# Shaping a nanobody against a Vibrio DUF4303 protein

The target is a DUF4303 domain-containing protein from Vibrio rotiferianus. The site is a mostly helical surface with an adjoining loop, mixing charged and hydrophobic side chains.

Target sequence: MNTVQLKDAIVKAIIDTVEYISKESYWDDVISFSLYSDEDYMSLALLFNTNAHYQDVKDDEYPLTYKFSPAEWFSETLYDDHFINNNEAFTSISEFLFKESSNCKDFALYKSFIEESCKLAILYCIENNIFRKPKNTIYLFMISDGYDEKEIIRINSCFNSECNNKLLAEWVGSEF

Starting nanobody: EVQLVESGGGLVQAGGSLRLSCVASGITIEDHAMAWYRQPPGNERDWVATIVNSFTSYADSVKGRFTVSRDNAKNTLYLQMNSLEPEDTATYYCWDYASPIWGQGTLVTVSS

The predicted pose of the binder on its target:
Amino acid sequence: MNTVQLKDAIVKAIIDTVEYISKESYWDDVISFSLYSDEDYMSLALLFNTNAHYQDVKDDEYPLTYKFSPAEWFSETLYDDHFINNNEAFTSISEFLFKESSNCKDFALYKSFIEESCKLAILYCIENNIFRKPKNTIYLFMISDGYDEKEIIRINSCFNSECNNKLLAEWVGSEF
Amino acid sequence: EVQLVESGGGLVQAGGSLRLSCVASGITIEDHAMAWYRQPPGNERDWVATIVNSFTSYADSVKGRFTVSRDNAKNTLYLQMNSLEPEDTATYYCWDYASPIWGQGTLVTVSS
Repeated sequence: MNTVQLKDAIVKAIIDTVEYISKESYWDDVISFSLYSDEDYMSLALLFNTNAHYQDVKDDEYPLTYKFSPAEWFSETLYDDHFINNNEAFTSISEFLFKESSNCKDFALYKSFIEESCKLAILYCIENNIFRKPKNTIYLFMISDGYDEKEIIRINSCFNSECNNKLLAEWVGSEF
Repeated sequence: EVQLVESGGGLVQAGGSLRLSCVASGITIEDHAMAWYRQPPGNERDWVATIVNSFTSYADSVKGRFTVSRDNAKNTLYLQMNSLEPEDTATYYCWDYASPIWGQGTLVTVSS
């Protein structure tokens, strides 16, 4: 599977997830999306947040963490929703990632392959209005651990408004 | 100006087949993610199928019976509907994600 093929598979999984959650009562309140992986790039999910959840959990000491850390988002509270909780839209992608990460000989090349595929998928979805959200919506690619400040800013600067890119850079600077 | 015009709807007996068409103007359909939705009488508009590049995705209720496709030379999106059931009775709409815009719809009635 090459970058274009993986990008197309991720776009399909995003569509499946968005079409599923667009029927839910919280849909109009969704304000952010993130493709989300781990430091070994062994899985992929689409996480999302609502304004109501953000307002409920935000913290004066760490005001930007709840905006830019997908681990803190509303989608992580949906334990009773089997489609979301079991990551059903991304099952085949995560099986592929697990196998390729486990067997790769050059992790840096593998990492770049996954990052580029995710970047292209998010951009395609934004350009084609797949998310059906306003221009100020936050879109991210994030991992659970192992941050590189310059790479986080570089990858994510392609997706967001100038205002949100400034906030992202501020968050990265305060956490590192 | 972007326009989407659906056609091919009609009355058909359960177990029958229909092919719906959506002719696009003002966009190049090859470059766009496109979808079919349907609205059963007195109900909300439901997602049916999406096509993007080489990939297709289907609602569970139509998987295996319906096929979305396109003819880029004719700038036309298709929905081939087989093994039709009375529950498939709806107005079918073509959707362009990027515009975004709906077509006017074409009515499909499946009689038992």

All structures and outcomes here come from computed models and their interface scores, with nothing measured experimentally. Numbering is sequential along each chain and follows no antibody scheme. Edited positions always belong to the binder.

## 1. A to L at position 33

The starting design cannot be placed reliably on the target, so A33, in CDR1, has no assignable contacts. Leucine is inferior by the score. The placement stays uncertain, leaving no structural explanation.

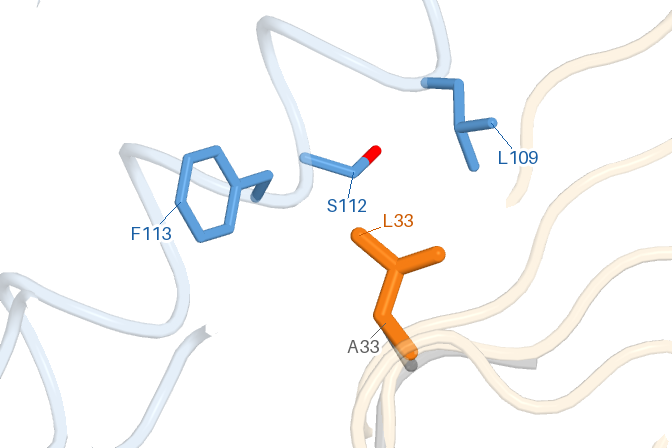
A to L at position 33 near target L109, S112 and F113, with the old binder laid onto the new pose (old side chain gray, new orange, target residues blue). In every panel, a dashed line is a polar contact in that particular model; only those that persist from model to model count as bonds in the text.

## 2. F to H at position 55

Histidine puts a more polar ring in place of F55 in CDR2, whose partners are also unknown. This variant scores as inferior to the start and has no dependable pose to interpret.

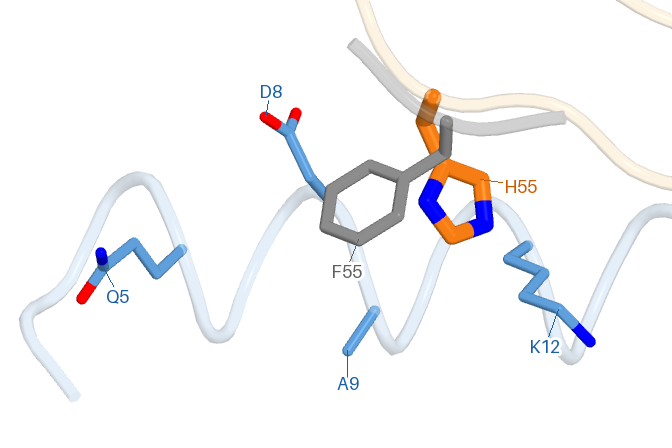
F to H at position 55, with target Q5, D8, A9 and K12.

## 3. S to H at position 57

This edit enlarges S57, another CDR2 residue without defined contacts. By the score the result is inferior, and the docking remains unresolved.

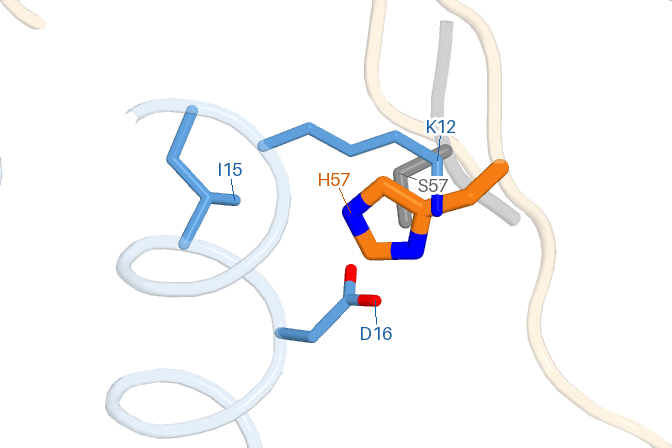
S to H at position 57, beside target K12, I15 and D16.

## 4. N to G at position 53

Glycine removes the side chain of N53 in CDR2, still without known partners. The variant is far superior by the score and becomes the current lead. A credible pose emerges, in which G53 only grazes target D8. Glycine may relieve crowding or permit a backbone turn that lets its neighbors settle.

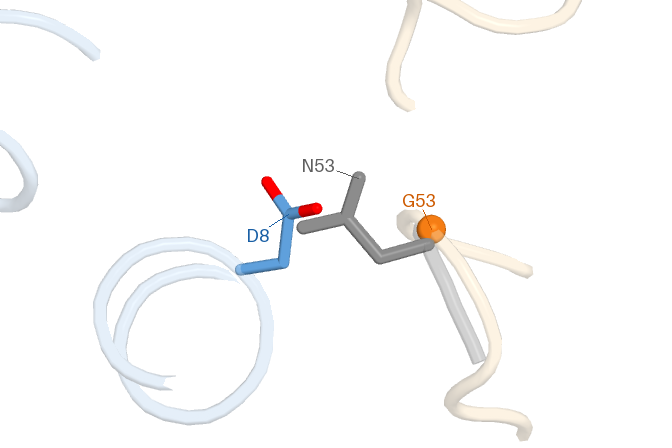
N to G at position 53 near target D8, with the old binder laid onto the new pose.

## 5. D to W at position 31

D31, in CDR1, brushes target Y124. Tryptophan leaves the score essentially unchanged and is not kept. It makes the same marginal contact, while binder A33 stops packing against Y124; the large ring apparently finds little to do in this pose.

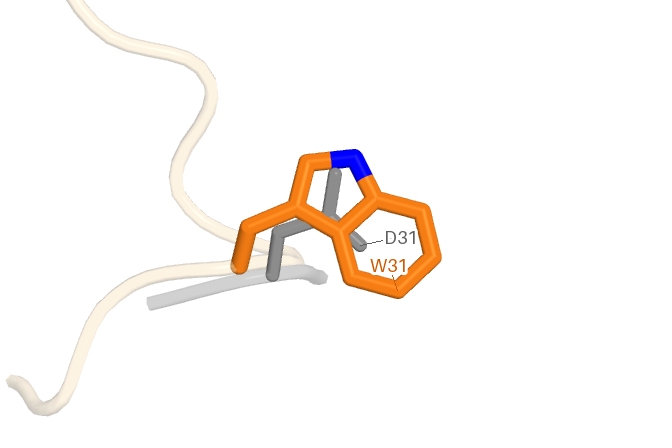
D to W at position 31, with no target residue near enough to draw.

## 6. D to N at position 31, G to S at 53, F to E at 55

In the current lead, D31 skims target Y124, G53 skims D8, and F55 rests against D8, A9 and K12. The combination is inferior by the score. N31 gains a backbone hydrogen bond to Y124, E55 loses A9, and binder V52 moves from D8 and K12 to I15 and Y124. A carboxylate beside D8 could be costly, as could losing glycine, but the effects cannot be separated.

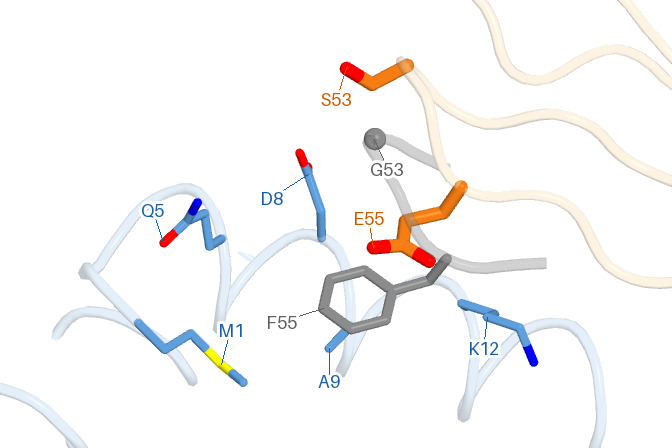
F to E at position 55 and G to S at 53, with target M1, Q5, D8, A9 and K12.

## 7. A to R at position 33, G to S at 53, F to Y at 55

A33 lies against target Y124 and makes a backbone hydrogen bond to it; G53 is near D8, and F55 covers D8, A9 and K12. This variant proves far inferior by the score, and its pose becomes unreliable. Arginine may be too large for alanine's place, though any of the edits could contribute.

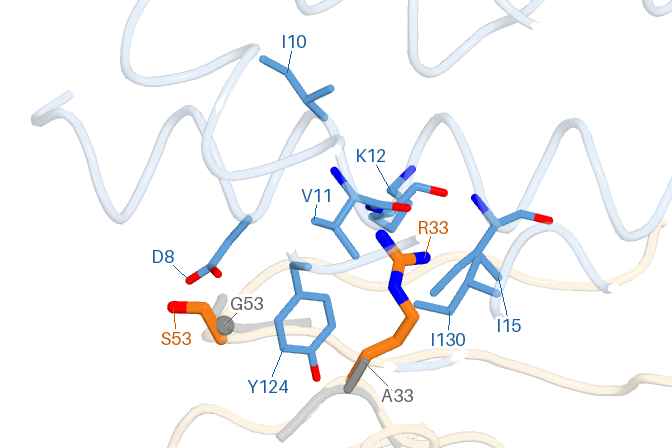
A to R at position 33 and G to S at 53, laid onto the earlier pose, with target residues including D8, V11, I15 and Y124.

## 8. T to R at position 50

T50, in CDR2, sits against target I15. Arginine scores about level, so the current lead stands. R50 keeps I15 and adds a salt bridge to target D16, but binder Y37 and W47 lose contacts with E19. The gains and losses plausibly cancel.

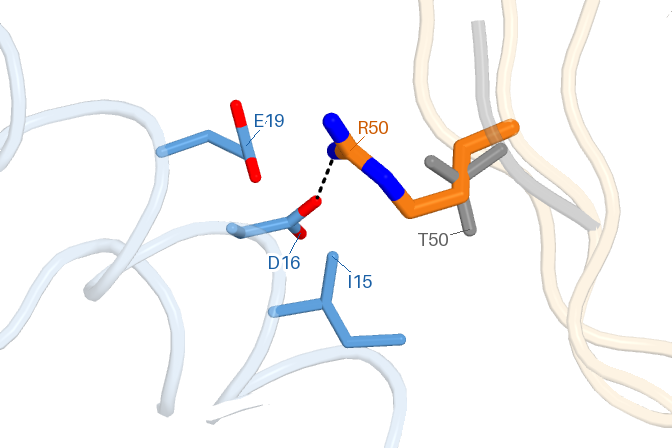
T to R at position 50, with target I15, D16 and E19.

## 9. V to Q at position 52, S to F at 57, Y to S at 97

V52 contacts target D8, V11 and K12, while S57 touches K12 and hydrogen-bonds to D16. Y97, in CDR3, leans on I15 and I130. Replacing all three is far inferior by the score, and no trustworthy pose remains. Giving up two packing side chains and serine's hydroxyl together probably removes too much support.

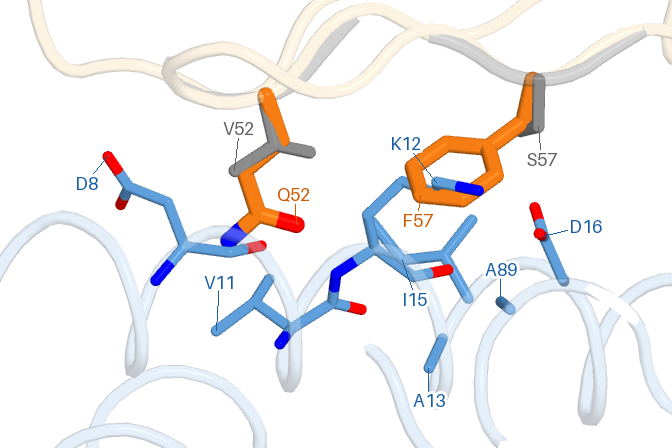
V to Q at position 52 and S to F at 57, laid onto the earlier pose, with target residues including D8, V11, K12 and D16.

## 10. T to Y at position 50

Here an aromatic ring replaces the threonine on target I15. The score marks the variant as far inferior, and the binder loses its defined placement. Since arginine is tolerated, the likely problem is tyrosine's rigid bulk more than its length.

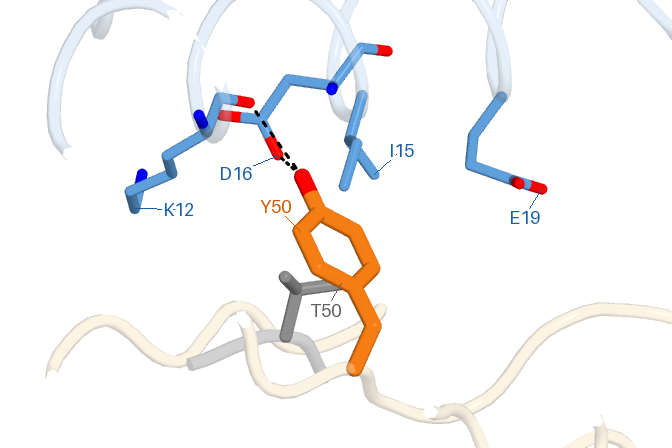
T to Y at position 50, with target K12, I15, D16 and E19.

## 11. T to H at position 50

A smaller ring now replaces T50 against target I15. The score hardly moves, and threonine stays. H50 packs against I15 and D16 and hydrogen-bonds to the latter, while binder S57 gains a hydrogen bond to K12. The new bonds may only repay the cost of displacing water.

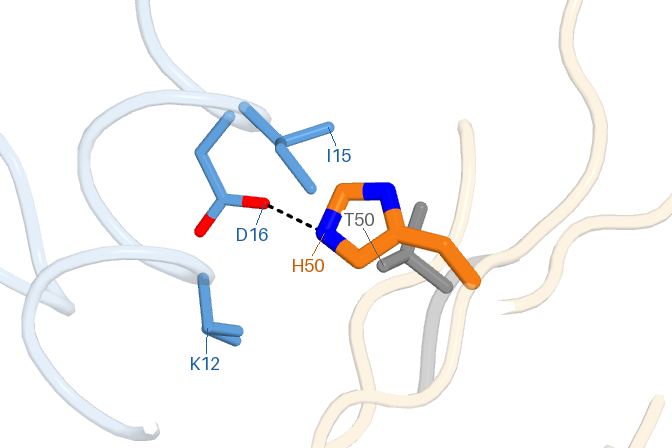
T to H at position 50, with target K12, I15 and D16.

## 12. A to L at position 98

A98, in CDR3, nestles against target N128. With leucine the design is far inferior by the score and cannot be docked with confidence, suggesting room for little more than a methyl group.

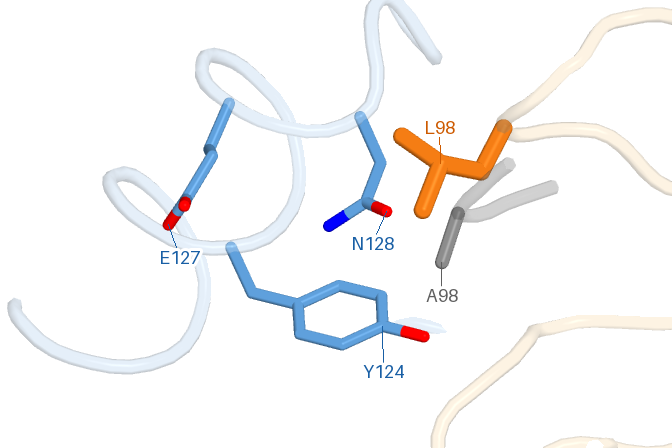
A to L at position 98, with target Y124, E127 and N128.

## 13. H to N at position 32

H32, in CDR1, makes only glancing contact with target Y124. Asparagine is superior by the score and joins G53 in the current lead. Its contact is just as slight, so the contacts do not explain the gain.

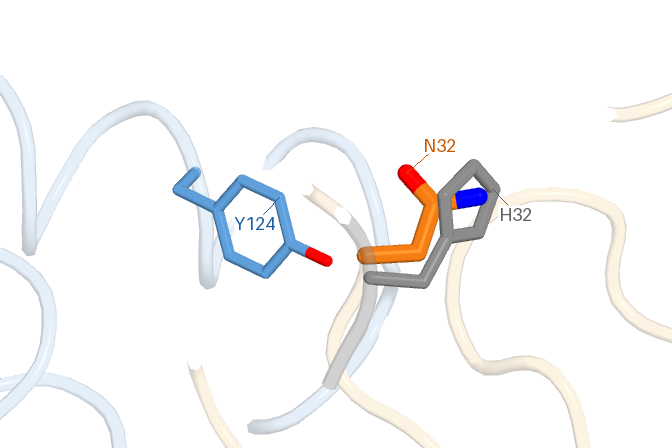
H to N at position 32, beside target Y124.

## 14. D to W at position 31, N to R at 32, F to V at 55

D31 and N32 both graze target Y124, while F55 now spreads over M1, Q5, D8, A9 and K12. Far superior by the score, this variant becomes the current lead.

The pose shifts. V55 packs against D8, V11 and K12, W31 just reaches N128, and R32 has no consistent partner. Binder A33 lets go of Y124, but the framework gains contacts: R45 makes a backbone hydrogen bond to target K23, D46 forms a salt bridge with it, and W47 meets I15. The benefit probably comes from this reseating, which cannot be assigned to one edit.

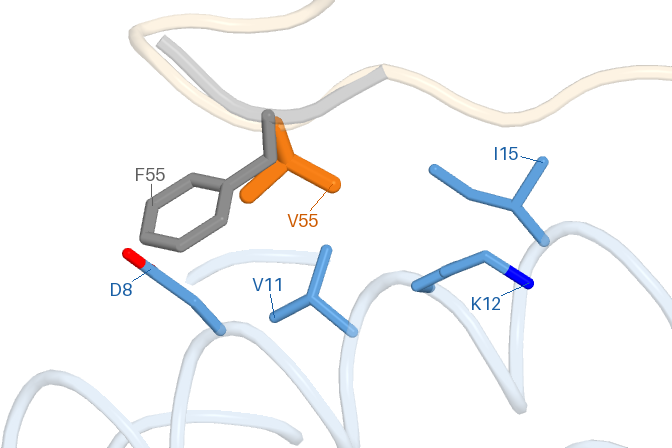
F to V at position 55 near target D8, V11, K12 and I15, with the old binder laid onto the new pose.

## 15. W to Q at position 31

W31 lightly touches target N128. Glutamine is far inferior by the score. Q31 skims Y124 and N128, and the new framework contacts with K23 and I15 disappear. Tryptophan therefore seems to support the shifted pose, although its own contacts do not show how. Its neutral result in variant 5 suggests that its value depends on the accompanying edits.

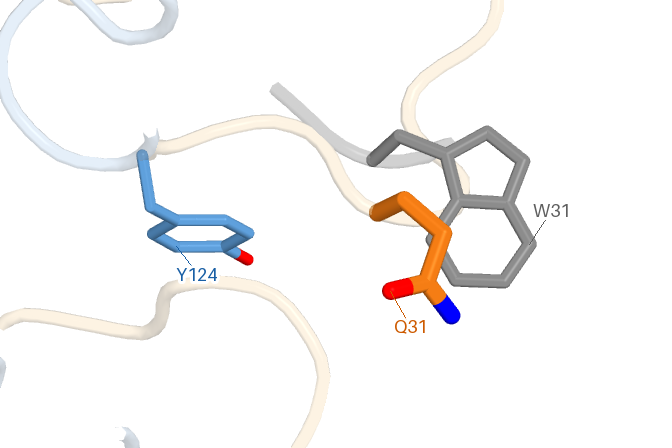
W to Q at position 31, beside target Y124.

## 16. S to Y at position 57

S57 rests on target K12 and hydrogen-bonds to D16. Tyrosine scores as far inferior. Y57 hydrogen-bonds to D8 and spreads across D8, V11, K12, I15 and Y124, but binder T50 loses I15, and G53 and S54 lose their hydrogen bonds to Y124 and D8 respectively. The ring appears to win its contacts by displacing the rest of CDR2.

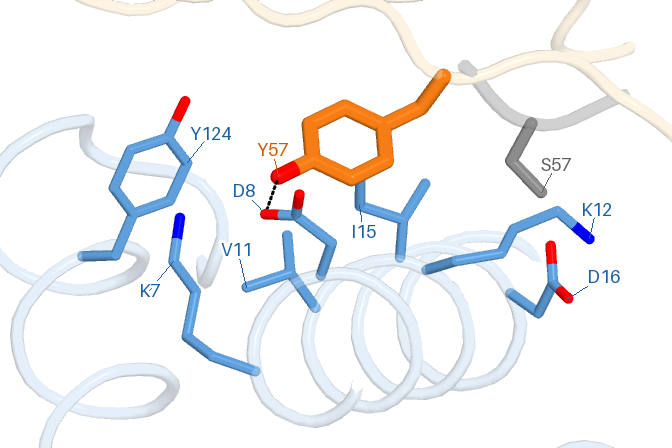
S to Y at position 57, with target residues including D8, V11, K12, I15, D16 and Y124.

## What this target wants from a binder

The best design is variant 14, far superior to the start by the score. It carries W31, R32, G53 and V55, and its interface is predicted with confidence.

Final nanobody: EVQLVESGGGLVQAGGSLRLSCVASGITIEWRAMAWYRQPPGNERDWVATIVGSVTSYADSVKGRFTVSRDNAKNTLYLQMNSLEPEDTATYYCWDYASPIWGQGTLVTVSS

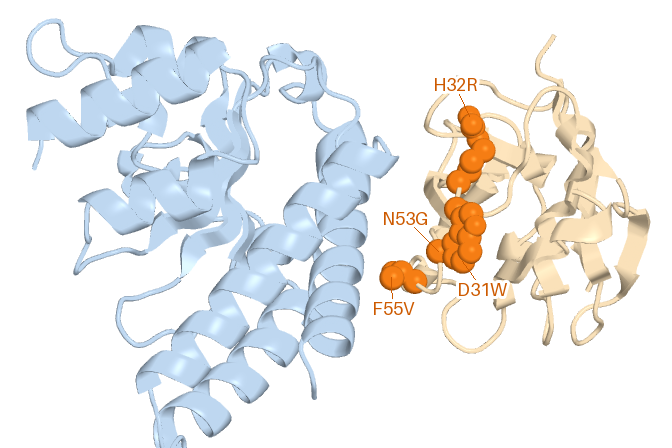
The final complex, target pale blue and binder pale orange, with side chains that differ from the start as orange spheres.

The predictions favor a compact CDR2: T50 on target I15, V52 on Y124 and N128, and V55 on D8, V11 and K12. Glycine at 53 makes a backbone hydrogen bond to Y124, while the small polar S54 and S57 bond to D8 and D16.

The framework and CDR3 complete the modelled interface. Binder Y37 hydrogen-bonds to target E19 and R132, W47 covers I15 and E19, and R45 and acidic D46 engage K23. Binder Y97 bonds to E19 and N129 and packs against I130 and R132. In this arrangement tryptophan is favored over glutamine at 31, despite little direct contact. Two like-charge pairs remain untested: binder D60 near target E88, and binder K63 near target K12.

The predictions argue against rings at 57, tyrosine at 50, leucine at 98 and, less certainly, larger residues at 33. They favor side chains that let CDR2 and the framework sit on the target together, over ones that add contacts at their neighbors' expense.